A leucine set in a loop, between an aspartate and a lysine, stands out at this site on a GNAT family acetyltransferase from Cetobacterium. The site also takes in the target's N-terminal strand and a helix. All structures and binding changes here come from computer prediction, with nothing measured at the bench.

Target: MIVVRETTTDDIENIYNHLNLNYVKKYCKNDEEEQKKNHERWYKFLISSPNYAMFTVEDLKGTFLGNVKFQLDEDFEGAEISLYLAECIRGRGYSTTIVNASIDELRFKYQNLKYVVAYILEENDRSILCFEKAQFKFKGQIEHGGIDYFLYMKVFE

Starting minibinder: MSEEEERRERREFREEILEVLEEHEDYIEERLARELEEGQEVELPTGVPGIRLRVIRRNGFLVLYFSKGRARVPIVIDVREVRRRRRR

Structure prediction before any mutation:
């Protein structure tokens, strides 16, 4: 059983350690390597900001399994999703359901939300499959920060 | 509400969720997993005042939505794994 809950300040260290693992850095579009102090200040800001929504993925025992981050547009109508899952739960079909459950919680919190976008590295086949199964539609190739991405979008009624 | 009070309430809610799961797990995994249609939702009684449980079938998973006031906690169960664990 996998729990998807709101991220708290107690999760910040686990998020830091997870983001510094080689396999996470390889696929993370935010390839930032910050000192622990800067990471803690930044994530405390994110958790308190209405322009970000963060969810922690864990098992029933409280074992940290990943993080889902949404960055809301200024009008709260669009959000960008970033998904970071522990290797032990990847490739088991959980990713798609975690994405959908996280979006449901986001939409409950932001009732004017109209769409979610994902920027996916072209070589990241697992993420591409995950978001396609979550009913995101391919919208094209886009350059973002000097890196080429596939743009996927899920639009709501 | 203070940050410490919110943290305490979250811990209490989590413990209540675990108790409800222990009571309902067999029913959810053995009956709802077979009978609930894709996208169909059912609400289950929890026996705990103020706690609601909705179960939704989505894409070969059950999503259990626990709520207490404005707090919500989704729990994801792979119904394919239920059949593999039934050997005892």
């Amino acid at each position: 059983m996998i729990v998807v809950r709101e991220t708290t300040t107690d999760d910040i260290e686990n998020i830091y350690n997870h983001l510094n693992l080689n396999y996470v850095k390889k696929y993370c579009k935010n390839d930032e390597e910050e000192q622990k102090k800067n990471h803690e200040r930044w994530y405390k800001f994110l958790i308190s900001s209405p322009n970000y929504a963060m969810f922690t993925v864990e098992d029933l025992k409280g074992t940290f399994l990943g993080n889902v981050k949404f960055q809301l547009d200024e009008d709260f109508e669009g959000a960008e999703i970033s998904l970071y899952l522990a290797e032990c739960i990847r490739g088991r079909g959980y990713s798609t359901t975690i994405v959908n459950a996280s979006i449901d919680e986001l939409r409950f919190k932001y009732q004017n939300l109209k769409y979610v976008v994902a920027y996916i590295l072209e070589e990241n086949d697992r993420s591409i499959l995950c978001f396609e199964k979550a009913q995101f539609k391919f919208k094209g190739q886009i350059e973002h920060g000097g890196i080429d991405y596939f743009l996927y979008m899920k639009v709501f009624e | 509400m203070s940050e410490e009070e919110e943290r305490r309430e979250r811990r209490e809610f989590r413990e209540e969720i675990l108790e409800v799961l222990e009571e309902h797990e067999d029913y959810i995994e053995e009956r709802l997993a077979r009978e609930l249609e894709e996208g169909q939702e059912v609400e289950l009684p929890t026996g705990v005042p103020g706690i609601r449980l909705r179960v939704i079938r989505r894409n070969g998973f059950l999503v259990l939505y626990f709520s207490k006031g404005r707090a919500r906690v989704p729990i994801v169960i792979d119904v394919r794994e239920v059949r593999r664990r039934r050997r005892r």

Substitutions are always in the binder. Each design is built on, and compared with, the best so far, called the template.

## Design 1: L21F and E81L

The binder's helical L21 rests against that target leucine, L60, and its E81 hydrogen-bonds to target Y94. Do L21F and E81L strengthen, weaken or preserve predicted binding?

They weaken it, by this estimate. The model cannot place the binder confidently, so neither substitution can be singled out.

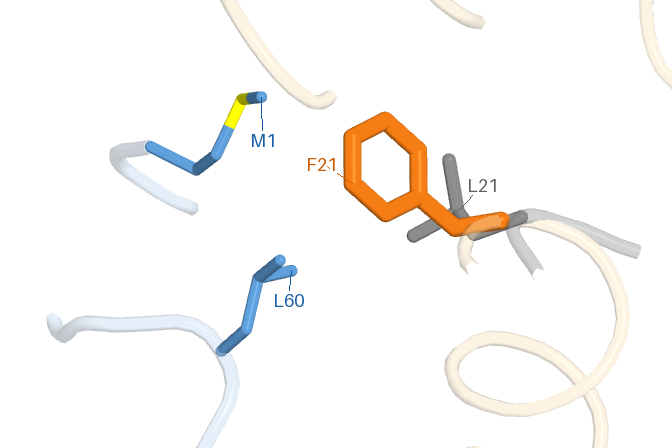
L21F near target M1 and L60, with the old side chain gray, the new one orange and target residues blue. The close-ups each come from a single predicted structure, whose polar contacts are dashed; a bond that most other predictions lack is treated as absent in the text.

## Design 2: V76I

V76, in the binder's fourth strand, pairs its backbone with target I2 and leans on T97. Is predicted binding enhanced by V76I?

Yes, enhanced. Isoleucine keeps those contacts and also reaches target I98, so its extra carbon probably fills hydrophobic space between strand and helix. V76I enters the template.

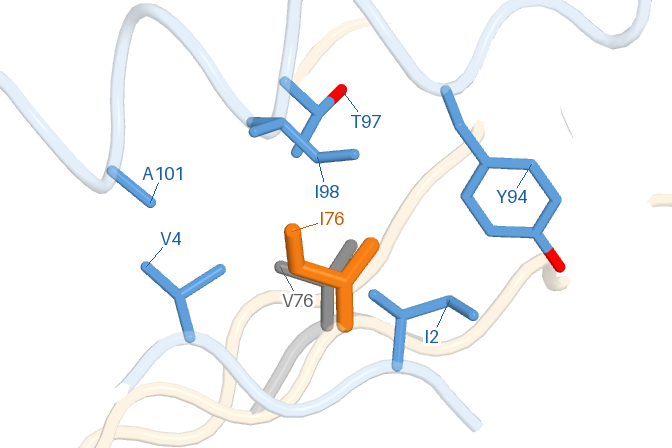
V76I among target I2, V4, Y94, T97, I98 and A101.

## Design 3: V63Y

V63, in the binder's third strand, only grazes target T97. Is the V63Y variant expected to bind more tightly or more loosely?

More loosely. Tyrosine lies against target T97, N100 and A101 and hydrogen-bonds to N100. These gains do not explain the decline, though the ring may crowd the interface.

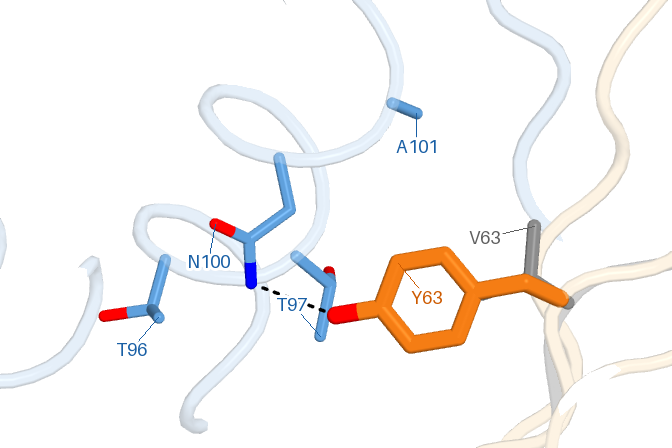
V63Y beside target T96, T97, N100 and A101.

## Design 4: R14N and L21M

R14, on the binder's first helix, sits near target R5, forms a salt bridge with E58 and hydrogen-bonds to the backbone of D59 and L60. Binder L21 touches L60. What do R14N and L21M do to predicted affinity?

They reduce it sharply, leaving no reliable placement. Both changes could disturb the hold on the target's loop, but their effects cannot be separated.

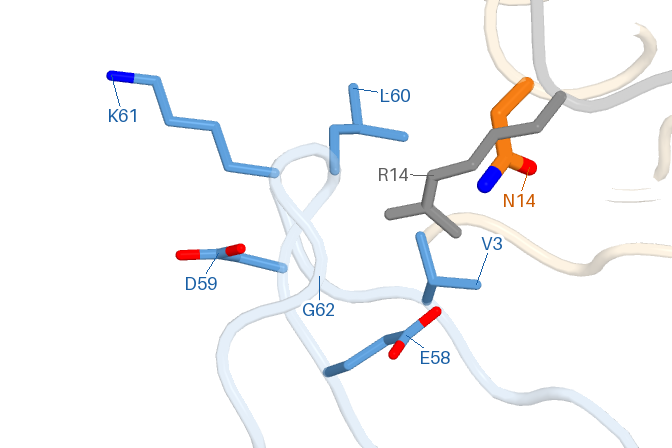
R14N facing target V3, E58, D59 and L60.

## Design 5: F61H and P74V

In the binder's sheet, F61 covers target G93, Y94 and T97, while P74 shares a backbone hydrogen bond with V4 and touches V4, A101 and E105. Claim: F61H with P74V improves predicted binding. Agree or disagree?

Agree, and by a large margin. Histidine keeps the ring's contacts and adds a hydrogen bond to target T97. Valine retains the V4 backbone bond and the E105 contact, and generally suits a strand better than proline. Either could account for the gain, and both join the template.

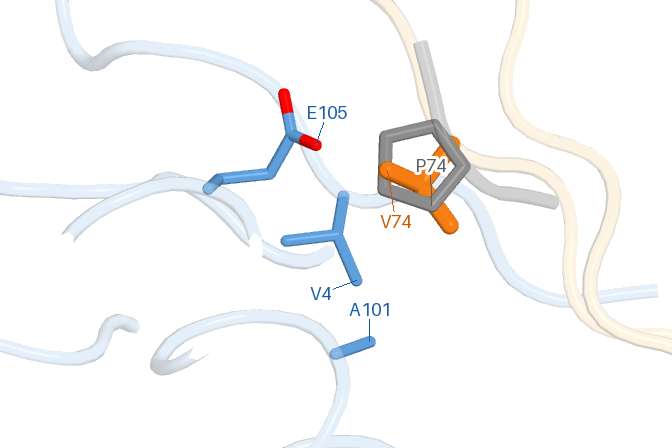
P74V with target V4, A101 and E105.

## Design 6: E30G and R80A

Neither E30 nor R80, on separate binder helices, has a lasting target contact in the template. Do E30G and R80A strengthen, weaken or preserve predicted binding?

They strengthen it, by this estimate. The new residues make no lasting contact either, so the interface offers no explanation. Both are carried forward.

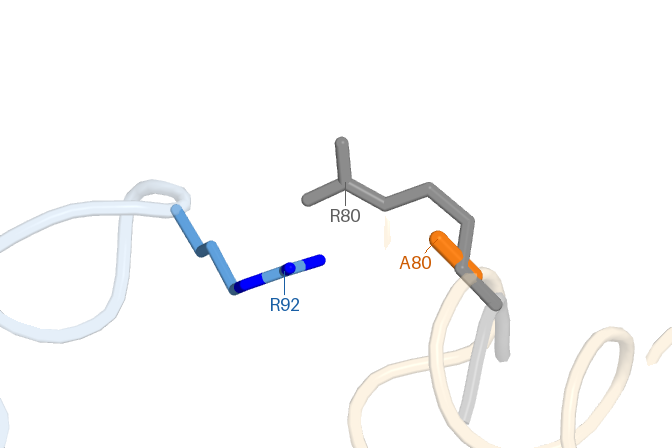
R80A near target R92.

## Design 7: E29Q and H61R

Binder E29 brushes target M1. Binder H61 nestles against target G93, Y94 and T97, hydrogen-bonding to T97 and the R92 backbone. Is predicted binding enhanced by E29Q with H61R?

No, diminished. Glutamine still brushes M1. Arginine bonds to the backbone of target R92 and G93 but loses the T97 hydrogen bond, and binder D78 loses its salt bridge to R92. A compact ring may fit better here, although H61R is not tested alone.

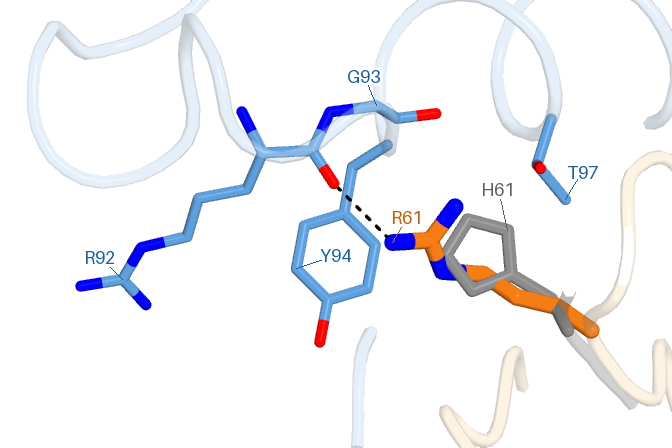
H61R beside target R92, G93, Y94 and T97.

## Design 8: N59R

N59, in a binder loop, skims target T96 and T97. Should the N59R variant bind more tightly or more loosely in the model?

Neither; it does about as well. Arginine approaches the like charge of target K133 at no evident cost, perhaps because a loop leaves it room to move. The template stays.

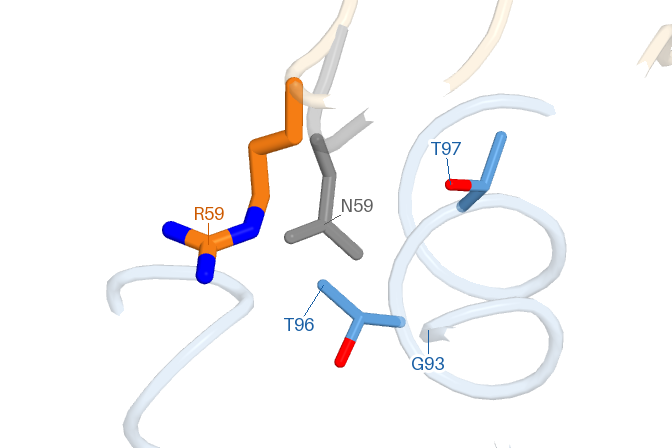
N59R near target G93, T96 and T97.

## Design 9: R14Y and Y65M

Binder R14 holds the target's E58 and loop backbone, and now touches V3. Y65, in the binder's third strand, lies against target D104 and E105 and hydrogen-bonds to D104. What do R14Y and Y65M do to predicted affinity?

They reduce it. The new tyrosine keeps only the V3 contact, and methionine finds no steady partner. Polar bonds vanish at both positions, and either loss could matter.

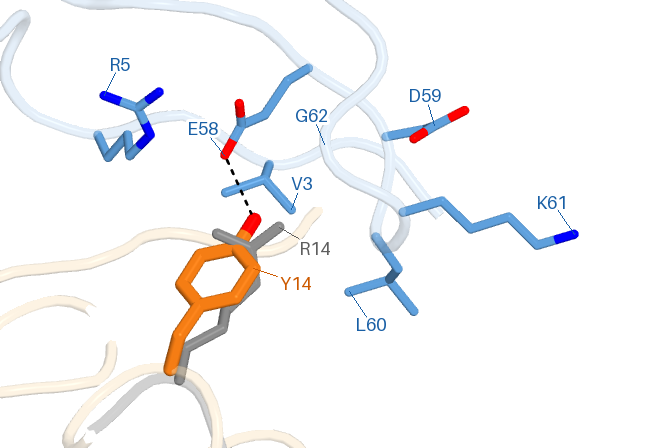
R14Y facing target V3, R5, E58, D59 and L60.

## Design 10: L18R and I76Y

The binder's helical L18 touches target L60. Binder I76 pairs with target I2 and fits against Y94, T97 and I98. Claim: L18R with I76Y improves predicted binding. Agree or disagree?

Disagree; the prediction is far worse, with no dependable arrangement of the complex. A charge beside target L60 and a bulky ring in the space isoleucine fills are both plausible causes.

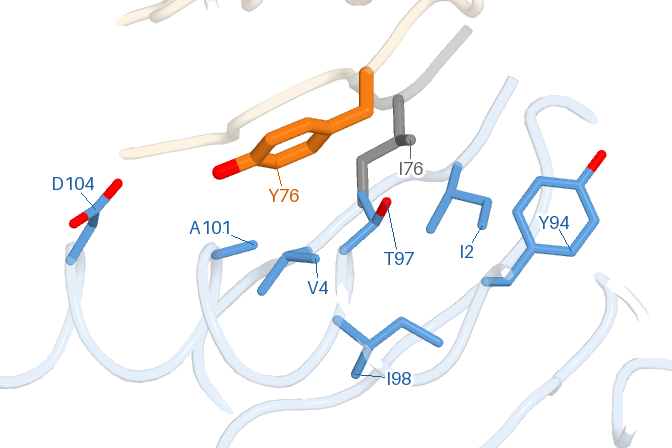
I76Y among target I2, V4, Y94, T97 and I98.

## Design 11: I75Y and D78L

On the binder's fourth strand, I75 touches target M1 and V3, and D78 forms a salt bridge with R92. Do I75Y and D78L strengthen, weaken or preserve predicted binding?

They weaken it greatly, by this estimate. Tyrosine extends to target L60, while binder R14 loses V3 and its bonds to the loop backbone. Leucine trades the salt bridge for contact with target Y94. Crowding at the loop, the missing charge pair, or both may be responsible.

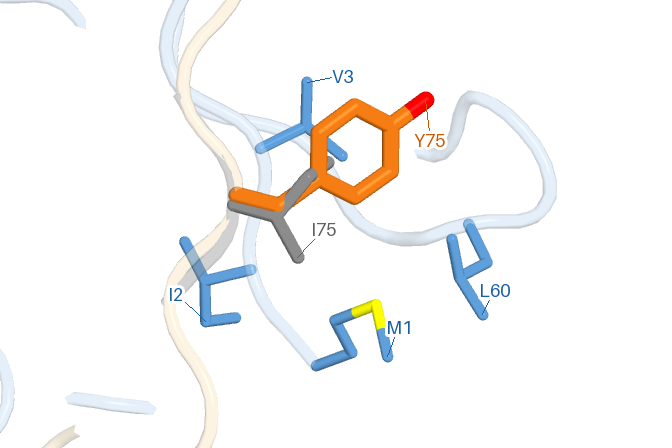
I75Y with target M1, I2, V3 and L60.

## Design 12: L21V and Y65F

Binder L21 now only grazes target M1 and L60, while Y65 hydrogen-bonds to target D104. Is predicted binding enhanced by L21V with Y65F?

No, diminished. Valine settles against target M1, and binder L18 and I75 lose touch with L60 and V3, respectively. Phenylalanine covers target A101, D104 and E105 but lacks the hydroxyl that bonds to D104. That is a plausible cost, though L21V may contribute.

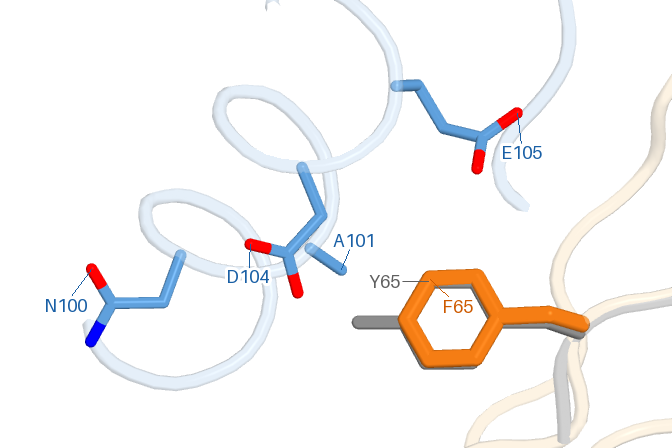
Y65F against target N100, A101, D104 and E105.

## Design 13: R14I and Y65F

Binder R14 bonds to target E58 and the loop backbone, and Y65 to target D104. With R14I and Y65F, is binding expected to be tighter or looser?

Looser. Isoleucine makes no steady contact, and phenylalanine again touches D104 without a hydrogen bond. Y65F declines with two different partners, which casts suspicion on the missing hydroxyl without isolating it.

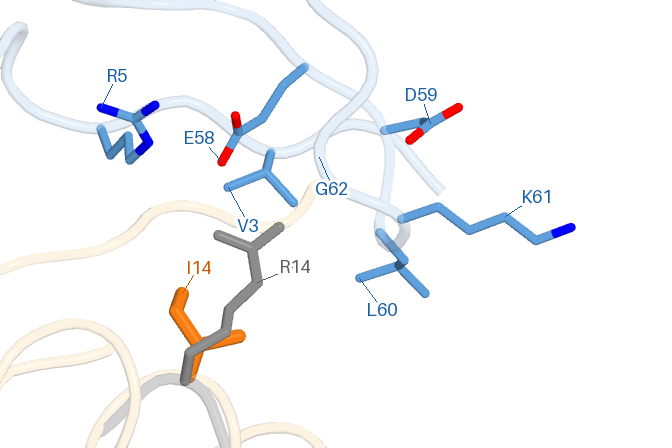
R14I facing target V3, R5, E58, D59 and L60.

## Design 14: R14F and I51V

Binder R14 spans target V3, E58 and the loop backbone, whereas I51, in a binder loop, has no steady target contact. What do R14F and I51V do to predicted affinity?

They leave it about the same, and the template stays. Valine remains out of contact, while phenylalanine rests on target V3 and L60. Hydrophobic contact may replace arginine's polar bonds, or those bonds may be worth less than they appear.

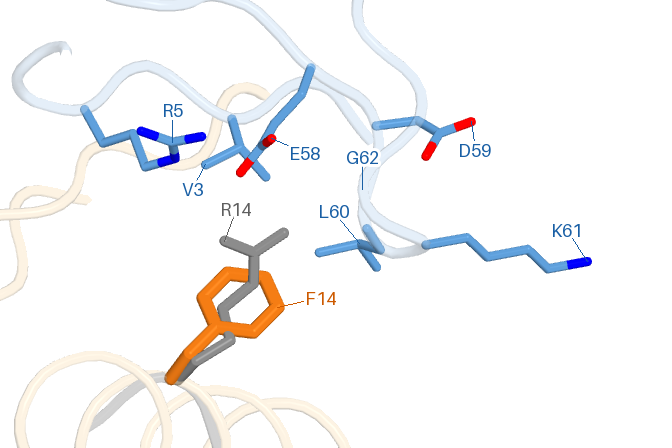
R14F facing target V3, R5, E58, D59 and L60.

## Design 15: I76S

Binder I76 pairs with the backbone of target I2 and sits against Y94, T97 and I98. Claim: I76S improves predicted binding. Agree or disagree?

Disagree; the computed result is far worse. Serine keeps the backbone pairing and hydrogen-bonds to target T97, but loses Y94 and I98. Since isoleucine also beats valine, filling this space with a hydrophobic chain probably matters more than adding a polar bond.

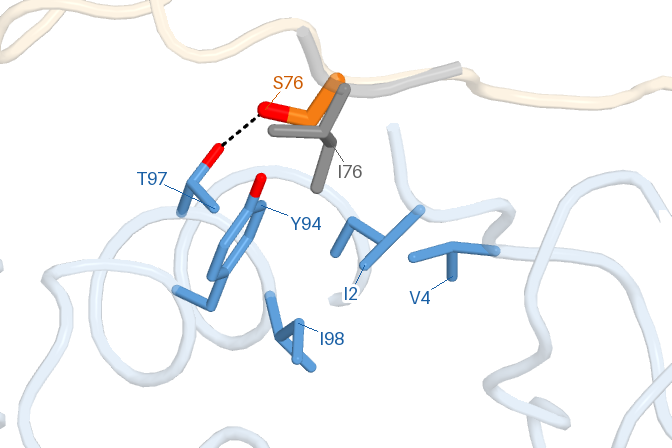
I76S among target I2, V4, Y94, T97 and I98.

## Design 16: R14S and R58Y

Binder R14 bonds to the target's E58 and loop backbone. R58, in the binder's second strand, touches target N100 and forms a salt bridge with D104. Do R14S and R58Y strengthen, weaken or preserve predicted binding?

They roughly preserve it, by this estimate, so neither is adopted. Serine has no steady contact. Tyrosine gives up the salt bridge but lies along target T96, T97 and N100, hydrogen-bonding to N100 and the K133 backbone. These gains may offset the losses, or neither arginine may be essential.

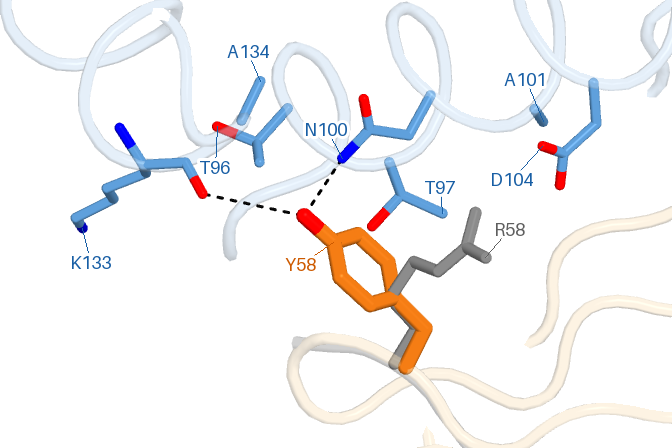
R58Y with target T96, T97, N100, D104 and K133.

## What the target asks of a binder

The best is design 6, carrying E30G, F61H, P74V, V76I and R80A. Its interface is modelled with confidence, and its predicted binding is far better than the start's.

Its sequence: MSEEEERRERREFREEILEVLEEHEDYIEGRLARELEEGQEVELPTGVPGIRLRVIRRNGHLVLYFSKGRARVVIIIDVAEVRRRRRR

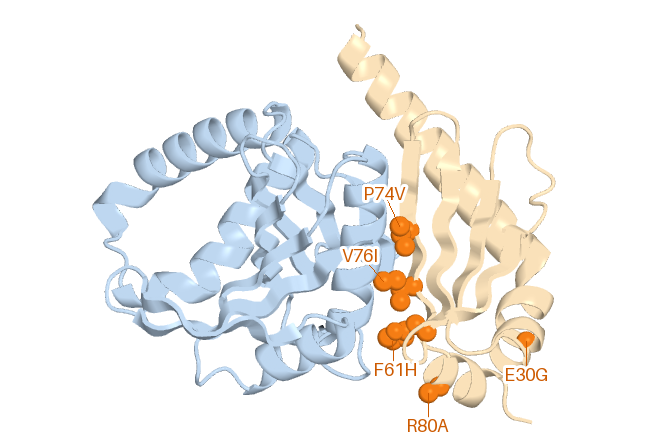
The final complex, with the target pale blue, the binder pale orange and side chains that differ from the start as orange spheres.

The predictions favor a binder strand that pairs with target I2 and V4 through positions 76 and 74. The clearest preference is for isoleucine at 76, against target Y94, T97 and I98. Valine does less well there, serine far worse, and tyrosine appears only in a pair that fares far worse. Valine at 74 and histidine at 61, hydrogen-bonded to target T97, are favored as a pair.

Along the target's helix, the predictions favor keeping binder Y65, whose hydroxyl reaches D104, and a small residue at 63 rather than tyrosine. Binder R72 pairs with target E105, though its importance is untested. Around target M1, V3 and L60, they favor retaining the binder's aliphatic L18, L21 and I75, along with D78 opposite target R92, although this evidence comes only from paired substitutions.

Binder positions 14, 58 and 59 appear more tolerant, since each can change in at least one design without a predicted penalty. Extra contacts alone are a poor guide: the predictions favor a snug hydrophobic fit at 76 and discourage bulky rings at binder positions 63 and, less certainly, 75.